Researcher: The target is the H/ACA RNA-protein complex protein Gar1, from an unclassified Candidatus Bathyarchaeota organism.

Target sequence: MVQFSKNPQKRLNKALRVNIRFCEGRRVLNRIGCVLHVSNTKNMILKAENIPRIGDQVANEKLKLVGTVFDVFGPTSSPYVAVKPNIQSPEQLVNHVLYAVPSKSGRRQRRKR

Starting minibinder: GPSPLERFRRAIENPDVPVSLSSAAAFVAEVRRRLRTSPELRREHERLRREGLAEAFDVLAEMYSATPILPEYFILSPRRREGFARLYRALERQ

In silico complex, binder last:
Amino acid sequence: MVQFSKNPQKRLNKALRVNIRFCEGRRVLNRIGCVLHVSNTKNMILKAENIPRIGDQVANEKLKLVGTVFDVFGPTSSPYVAVKPNIQSPEQLVNHVLYAVPSKSGRRQRRKR
Amino acid sequence: GPSPLERFRRAIENPDVPVSLSSAAAFVAEVRRRLRTSPELRREHERLRREGLAEAFDVLAEMYSATPILPEYFILSPRRREGFARLYRALERQ
């Protein structure tokens, strides 16, 4: 019986599954919101339902990574999130919902306070 | 009291001071008025676009022209604050 988590791809999948395993406690992936459009610099602009942290990895509903949170801006009552894509055709994600996957290093340092 | 631009300056330079929506919209409106006549302001605005940071500017421009300004705040990250600070300094020199 062998349980090793040295594989980088397995570690990523494990992190995603950990967020899913907390679903009855509402610990699913952090739903950011719907992609409204793609900007001139090819960032995806989302209308935020939940505000992610800058630098968080971003996944689609199929758990594929599609980019990272680049910035947060806009009125406090209606915030926007810019996601820098790592895919070739971010326009295909317009009208789709994206999710934030917390960064391992960023999350650990924030807990120190 | 302080002008909307002075309130904006204070907020953009101090991350503990929230950026009011009305002061940010006033700033963007003034920048837009002067883009035709200030090469330095045009350069800084174009730099903001090249850096992928112009979305907040564009949202403020659209909101200001479309509806009355409500009393609320506008979120600007440190990266966007720095870009707006460069714009503000260029605006002051005009």
């Amino acid at each position: 019986m062998v349980q090793f988590s040295k594989n980088p791809q397995k570690r990523l999948n494990k992190a995603l599954r950990v967020n899913i395993r907390f679903c009855e406690g509402r610990r699913v992936l952090n739903r950011i919101g719907c992609v409204l459009h793609v900007s001139n610099t090819k960032n995806m602009i989302l209308k935020a339902e939940n505000i992610p942290r800058i630098g968080d990895q971003v996944a689609n509903e199929k758990l594929k990574l599609v980019g990272t949170v680049f910035d947060v801006f806009g009125p406090t009552s209606s915030p926007y999130v810019a996601v820098k894509p790592n895919i070739q055709s971010p326009e295909q994600l317009v009208n789709h919902v994206l999710y934030a996957v917390p960064s391992k290093s960023g999350r650990r340092q924030r807990r120190k306070r | 009291g302080p002008s909307p631009l002075e309130r904006f300056r204070r907020a953009i330079e101090n991350p503990d001071v929230p950026v009011s929506l009305s002061s940010a919209a006033a700033f963007v409106a003034e920048v837009r008025r002067r883009l035709r006549t200030s090469p330095e302001l045009r350069r800084e605005h174009e730099r903001l676009r090249r850096e992928g940071l112009a979305e907040a500017f564009d949202v403020l421009a659209e909101m200001y022209s479309a509806t009355p300004i409500l009393p609320e705040y506008f979120i600007l990250s440190p990266r966007r604050r720095e870009g707006f600070a460069r714009l503000y300094r260029a605006l002051e020199r005009q």

Modeller: All the structures and binding effects we discuss are computed predictions, not measurements.

Researcher: Going by the predictions, should I prioritize the binder substitution Val59 to Thr?

Modeller: No, predicted binding falls sharply. Val59, in the binder's fourth helix, rests against the target's Tyr80. Threonine is similar in shape but swaps a methyl for a hydroxyl, and the variant has no reliable pose. This starting interface may tolerate polarity there poorly.

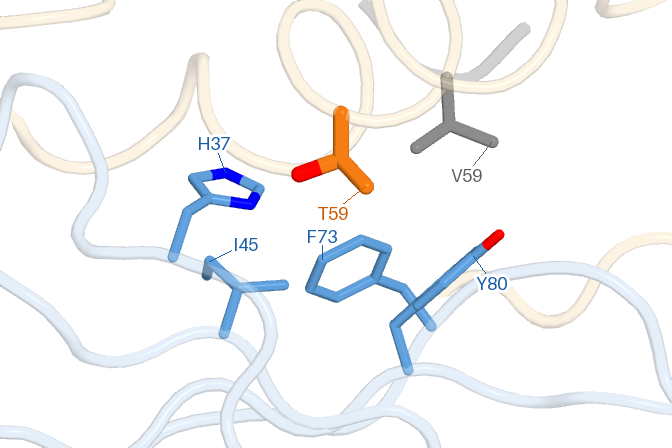
Binder Val59 to Thr, with the old side chain gray, the new one orange, and target His37, Ile45, Phe73 and Tyr80 blue. These views use one predicted model apiece and draw its polar contacts as dashes; the discussion ignores those that don't recur across predictions.

Researcher: Would predicted binding be better or worse after Ala56 to Ser together with Arg79 to Glu?

Modeller: Much worse, with no dependable placement on the target. The binder's Ala56 lies against target Phe73, while its Arg79, in the fifth helix, leans on target Phe70 and hydrogen-bonds to that residue's backbone. Serine adds polarity beside a ring, and glutamate cannot donate a hydrogen bond as arginine does. Either could be responsible.

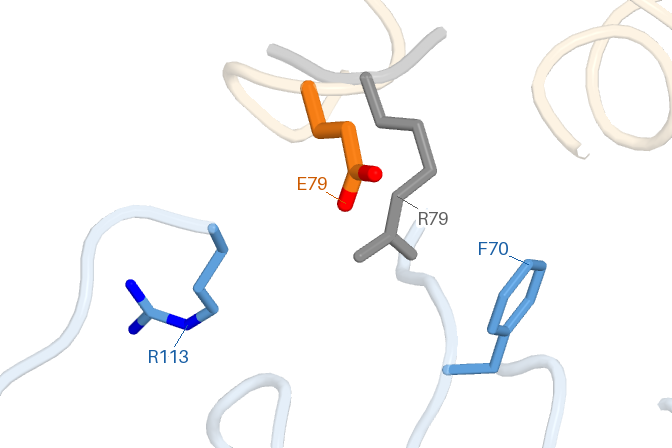
Binder Arg79 to Glu, with target Phe70 and Arg113.

Researcher: Is the Arg80 to Lys variant expected to bind the target worse?

Modeller: Yes, far worse. The binder's Arg80 forms a salt bridge with target Asp71 and lies against Phe73. Lysine keeps the charge but lacks the flat guanidinium group, and no convincing complex emerges. Positive charge alone is apparently not enough.

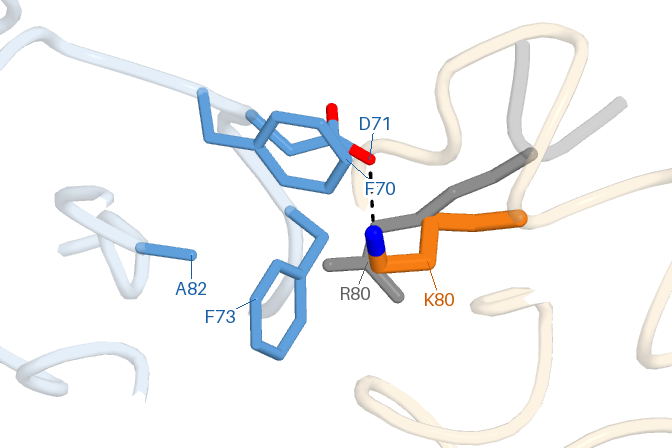
Binder Arg80 to Lys, with target Phe70, Asp71, Phe73 and Ala82.

Researcher: If the binder carried Arg80 to Ser, would its modelled binding get stronger?

Modeller: Yes, it is predicted to strengthen, and this variant becomes the incumbent. Serine replaces the salt bridge with a hydrogen bond to target Asp71, and the pose shifts. Binder Glu55 gains a hydrogen bond to target Thr41 and touches Ala82, and binder Val59 reaches target Ile45. Some contacts go, including binder Met63 with target Pro75. I infer that a short donor lets the fourth helix settle more favorably.

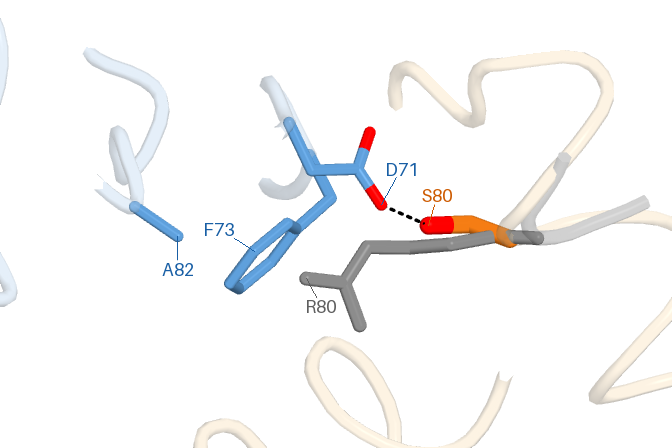
Binder Arg80 to Ser, with target Asp71, Phe73 and Ala82.

Researcher: With Glu55 to Arg and Phe74 to Tyr, does the binder retain less predicted affinity than the incumbent?

Modeller: Yes, much less, and its position becomes uncertain. Glu55, in the fourth helix, hydrogen-bonds to target Ser39 and Thr41, while the binder's loop residue Phe74 covers target Gly74 and Pro75. Reversing the charge at one site and adding a hydroxyl at the other could each hurt, but this trial cannot separate them.

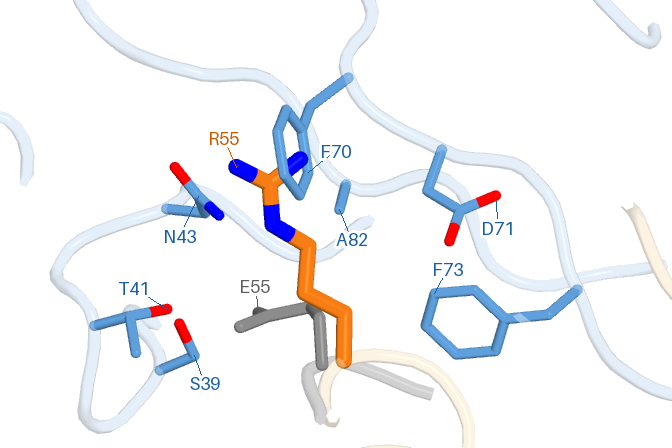
Binder Glu55 to Arg, laid onto the earlier design's pose, with target Ser39, Thr41, Asn43, Phe70, Asp71, Phe73 and Ala82.

Researcher: Do the predictions make Glu55 to Tyr a priority?

Modeller: No, computed binding falls. Tyrosine sits against target Phe70, Asp71 and Phe73 and hydrogen-bonds to Asp71, but it gives up glutamate's bonds to Ser39 and Thr41. The new contacts, even with small gains elsewhere, do not seem to repay the loss of that polar anchor.

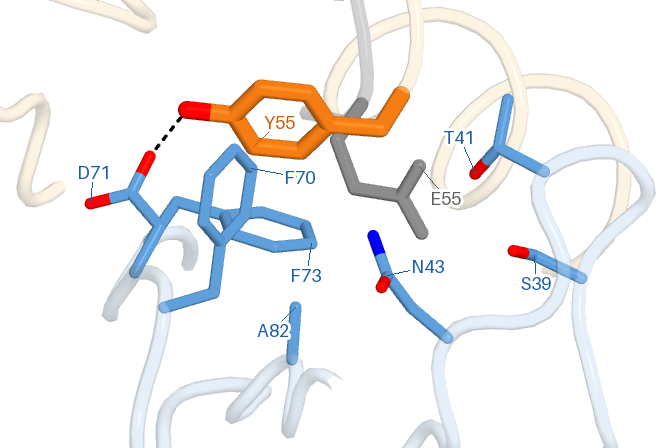
Binder Glu55 to Tyr, with target Ser39, Thr41, Asn43, Phe70, Asp71, Phe73 and Ala82.

Researcher: Does modelled binding get better or worse after Leu76 to Ala?

Modeller: Better, so the incumbent now carries Ala76 and Ser80. In the binder's loop, Leu76 only grazes target Phe73, and alanine makes no lasting contact. Target Pro75 gains binder Leu21 as a partner and loses binder Phe74. Trimming the side chain may let the loop relax, but the contacts do not clearly explain the gain.

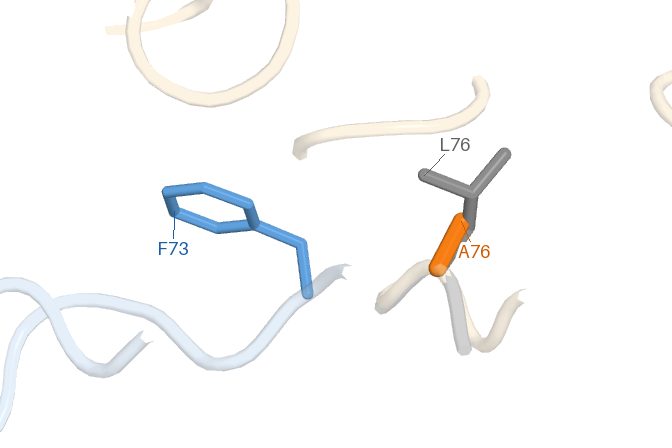
Binder Leu76 to Ala, with target Phe73.

Researcher: On this incumbent, is Val59 to Thr expected to bind worse?

Modeller: No, it is predicted to bind better, and Thr59 is carried forward. Valine here touches target Ile45, Phe73 and Tyr80, and threonine keeps only the aromatic partners. Binder Glu62 also loses a hydrogen bond to target His37, so the contacts offer no obvious reason for the gain. The same substitution fares badly in the starting design, which suggests its effect depends on the setting created by Ser80 and Ala76.

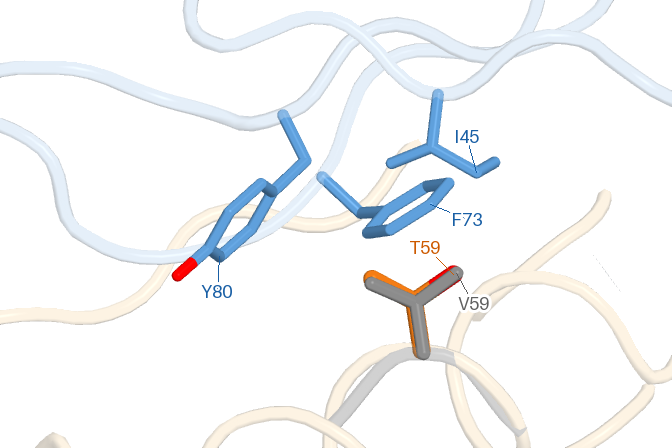
Binder Val59 to Thr, with the old binder laid onto the new pose and target Ile45, Phe73 and Tyr80 drawn.

Researcher: If the binder carried Glu55 to Val, would predicted binding strengthen?

Modeller: No, it is predicted to weaken greatly. Glu55 now hydrogen-bonds to target Ser39, Thr41 and Asn43. Valine can only lean on Phe70 and Phe73, and binder Thr59 loses touch with target Tyr80. As with tyrosine, nonpolar contact appears a poor replacement for a carboxylate reaching that polar cluster.

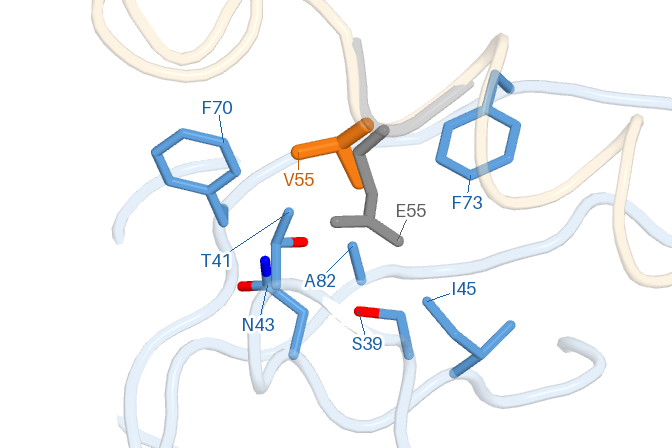
Binder Glu55 to Val, with target Ser39, Thr41, Asn43, Ile45, Phe70, Phe73 and Ala82.

Researcher: Does the Glu72 to Ile variant retain less computed affinity than the incumbent?

Modeller: Yes, far less. Glu72, in the binder's loop, touches target Pro75 and hydrogen-bonds to both the backbone and side chain of target Ser77. Isoleucine keeps the proline contact but cannot make those bonds, which probably secure this end of the loop.

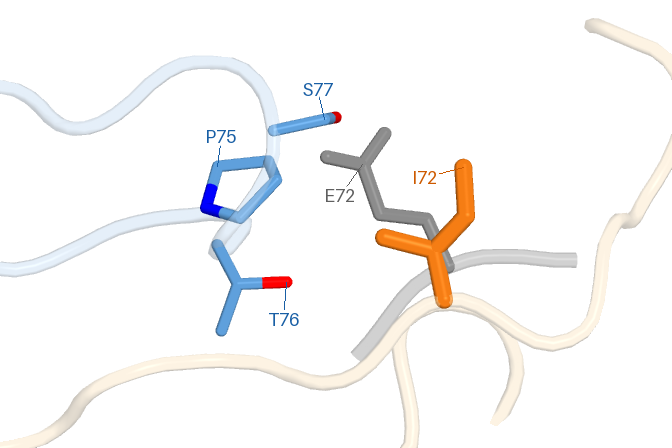
Binder Glu72 to Ile, with target Pro75, Thr76 and Ser77.

Researcher: On the predictions, should I prioritize Ala56 to Phe combined with Phe74 to Gln?

Modeller: No, expected binding drops steeply, and no trustworthy pose remains. Binder Ala56 is already against target Phe73, so a ring may not fit. Glutamine also puts a polar group where binder Phe74 covers target Gly74. I cannot assign the loss to either alone.

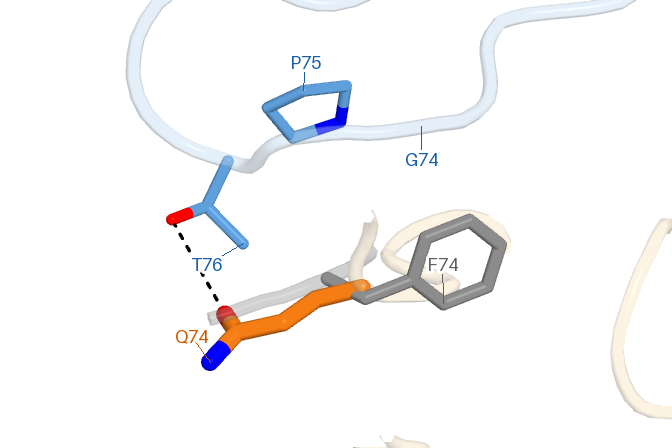
Binder Phe74 to Gln, with target Gly74, Pro75 and Thr76.

Researcher: Would the binder be predicted to bind better or worse after Gly52 to Val?

Modeller: Far worse. Gly52, in the loop leading into the fourth helix, just brushes target Phe70, and with valine the binder finds no settled position. A branched side chain may crowd that ring or disfavor a backbone turn that glycine permits.

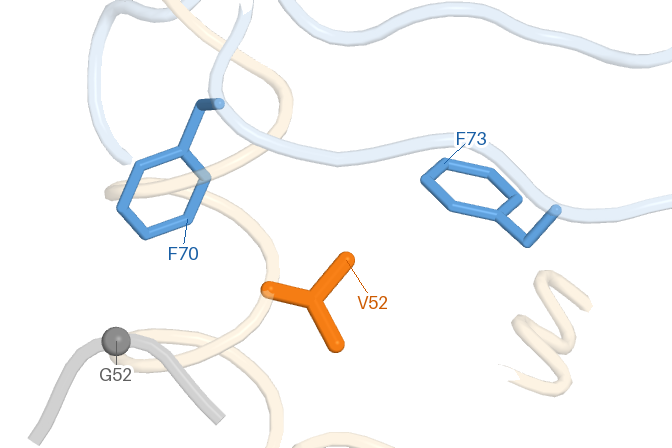
Binder Gly52 to Val, laid onto the earlier design's pose, with target Phe70 and Phe73.

Researcher: Is the Arg49 to Gln variant going to bind worse in the model?

Modeller: No, predicted binding is about equal, and the incumbent stays. Arg49, in the binder's third helix, touches target Asn40 and Thr41, while glutamine touches only Thr41. Neither the charge nor the Asn40 contact seems to matter much.

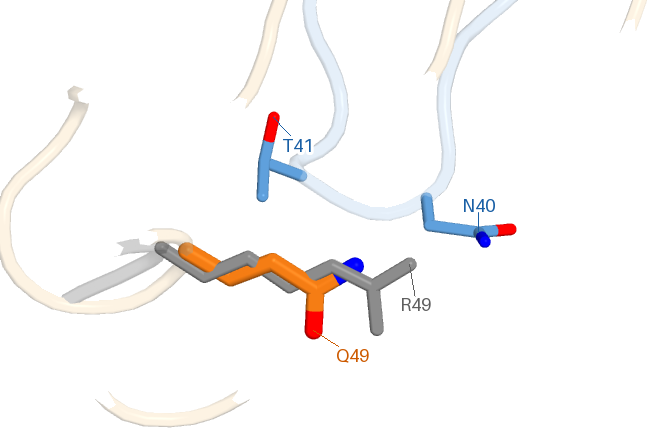
Binder Arg49 to Gln, with target Asn40 and Thr41.

Researcher: If the binder carried Phe74 to Tyr alone, would computed binding get stronger?

Modeller: No, it is predicted to be much weaker. Tyrosine still covers target Gly74, though binder Glu55 loses contact with target Ile45. That hardly explains so large a drop. The hydroxyl may be poorly accommodated, which would also fit both earlier paired trials that add polarity here.

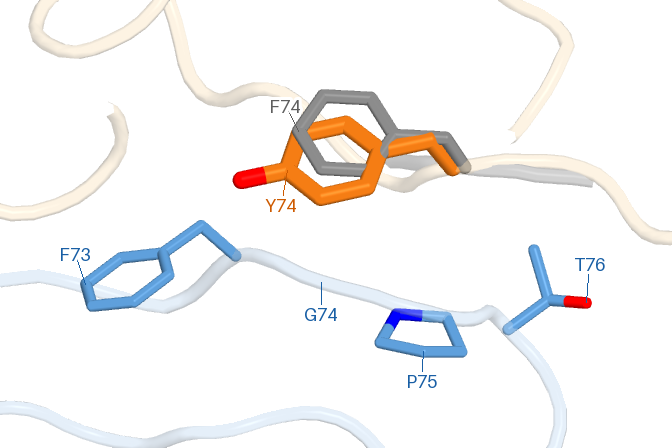
Binder Phe74 to Tyr, with target Phe73, Gly74, Pro75 and Thr76.

Researcher: With Tyr73 to Gly and Ile75 to Thr, does the binder retain less predicted affinity than the incumbent?

Modeller: No, it holds more in the model, and both substitutions are kept. Binder Gly73 preserves tyrosine's backbone pairing with target Thr76 and adds further hydrogen bonding to it. Binder Thr75 lets go of target Thr76 and Pro79 but keeps the Phe73 contact and the backbone bond to Gly74. Binder Glu72 and Phe74 also gain hydrogen bonds to target Thr76, and binder Tyr64 meets target Tyr80. Smaller residues may let the loops fit together better, though the credit belongs to the pair.

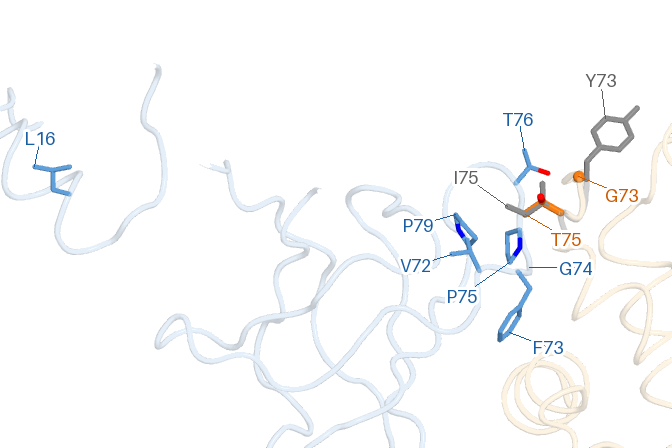
Binder Tyr73 to Gly and Ile75 to Thr, with target Leu16, Val72, Phe73, Gly74, Pro75, Thr76 and Pro79.

Researcher: Do the predictions support prioritizing Glu62 to Gln with Ser80 to Glu?

Modeller: No, modelled binding falls heavily, with no credible pose. Binder Glu62, in the fourth helix, only skims target His37, whereas binder Ser80 hydrogen-bonds to target Asp71. Glutamate at 80 would put like charges together, making it the likelier cause, but it is not tested alone.

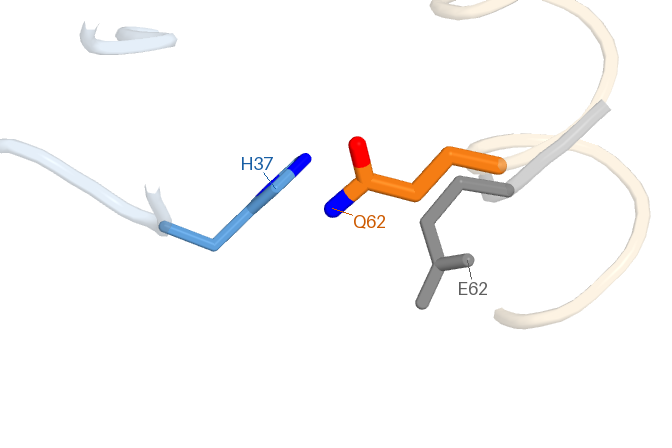
Binder Glu62 to Gln, laid onto the earlier design's pose, with target His37.

Researcher: Which design comes out best overall?

Modeller: The one carrying Val59 to Thr, Tyr73 to Gly, Ile75 to Thr, Leu76 to Ala and Arg80 to Ser. It is predicted to bind far better than the start, with a confidently modelled interface.

Final sequence: GPSPLERFRRAIENPDVPVSLSSAAAFVAEVRRRLRTSPELRREHERLRREGLAEAFDTLAEMYSATPILPEGFTASPRSREGFARLYRALERQ

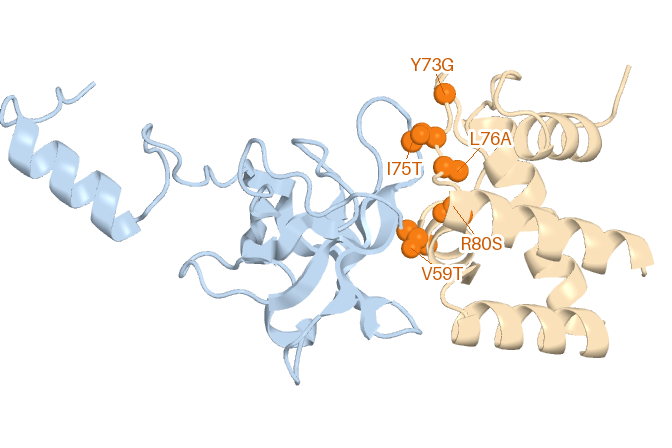
The final complex, with the target pale blue, the binder pale orange, and side chains that differ from the start as orange spheres.

Researcher: So what does this target want from a binder?

Modeller: The predictions favor polar anchors around a closely fitted aromatic patch. Binder position 55 wants glutamate to reach target Ser39, Thr41 and Asn43, and position 72 wants glutamate for target Thr76 and Ser77. Target Asp71 takes hydrogen bonds from binder Ser77 and Ser80, with serine favored over arginine or lysine at 80.

Compact binder residues, Ala56, Thr59 and Thr75, meet target Phe73, although Thr59 helps only in the later setting. Binder Arg79 holds target Phe70, and binder Met63 and Tyr64 join Thr59 against target Tyr80. The binder's loop pairs its backbone with target Gly74 and Thr76, favoring phenylalanine at 74, glycine at 73 together with threonine at 75, and alanine at 76.

The predictions argue against losing either anchoring glutamate, putting valine at 52 or adding a hydroxyl to binder Phe74. Less certainly, because the evidence comes from paired substitutions, they discourage bulk or polarity at 56 and acidic side chains at 79 or 80.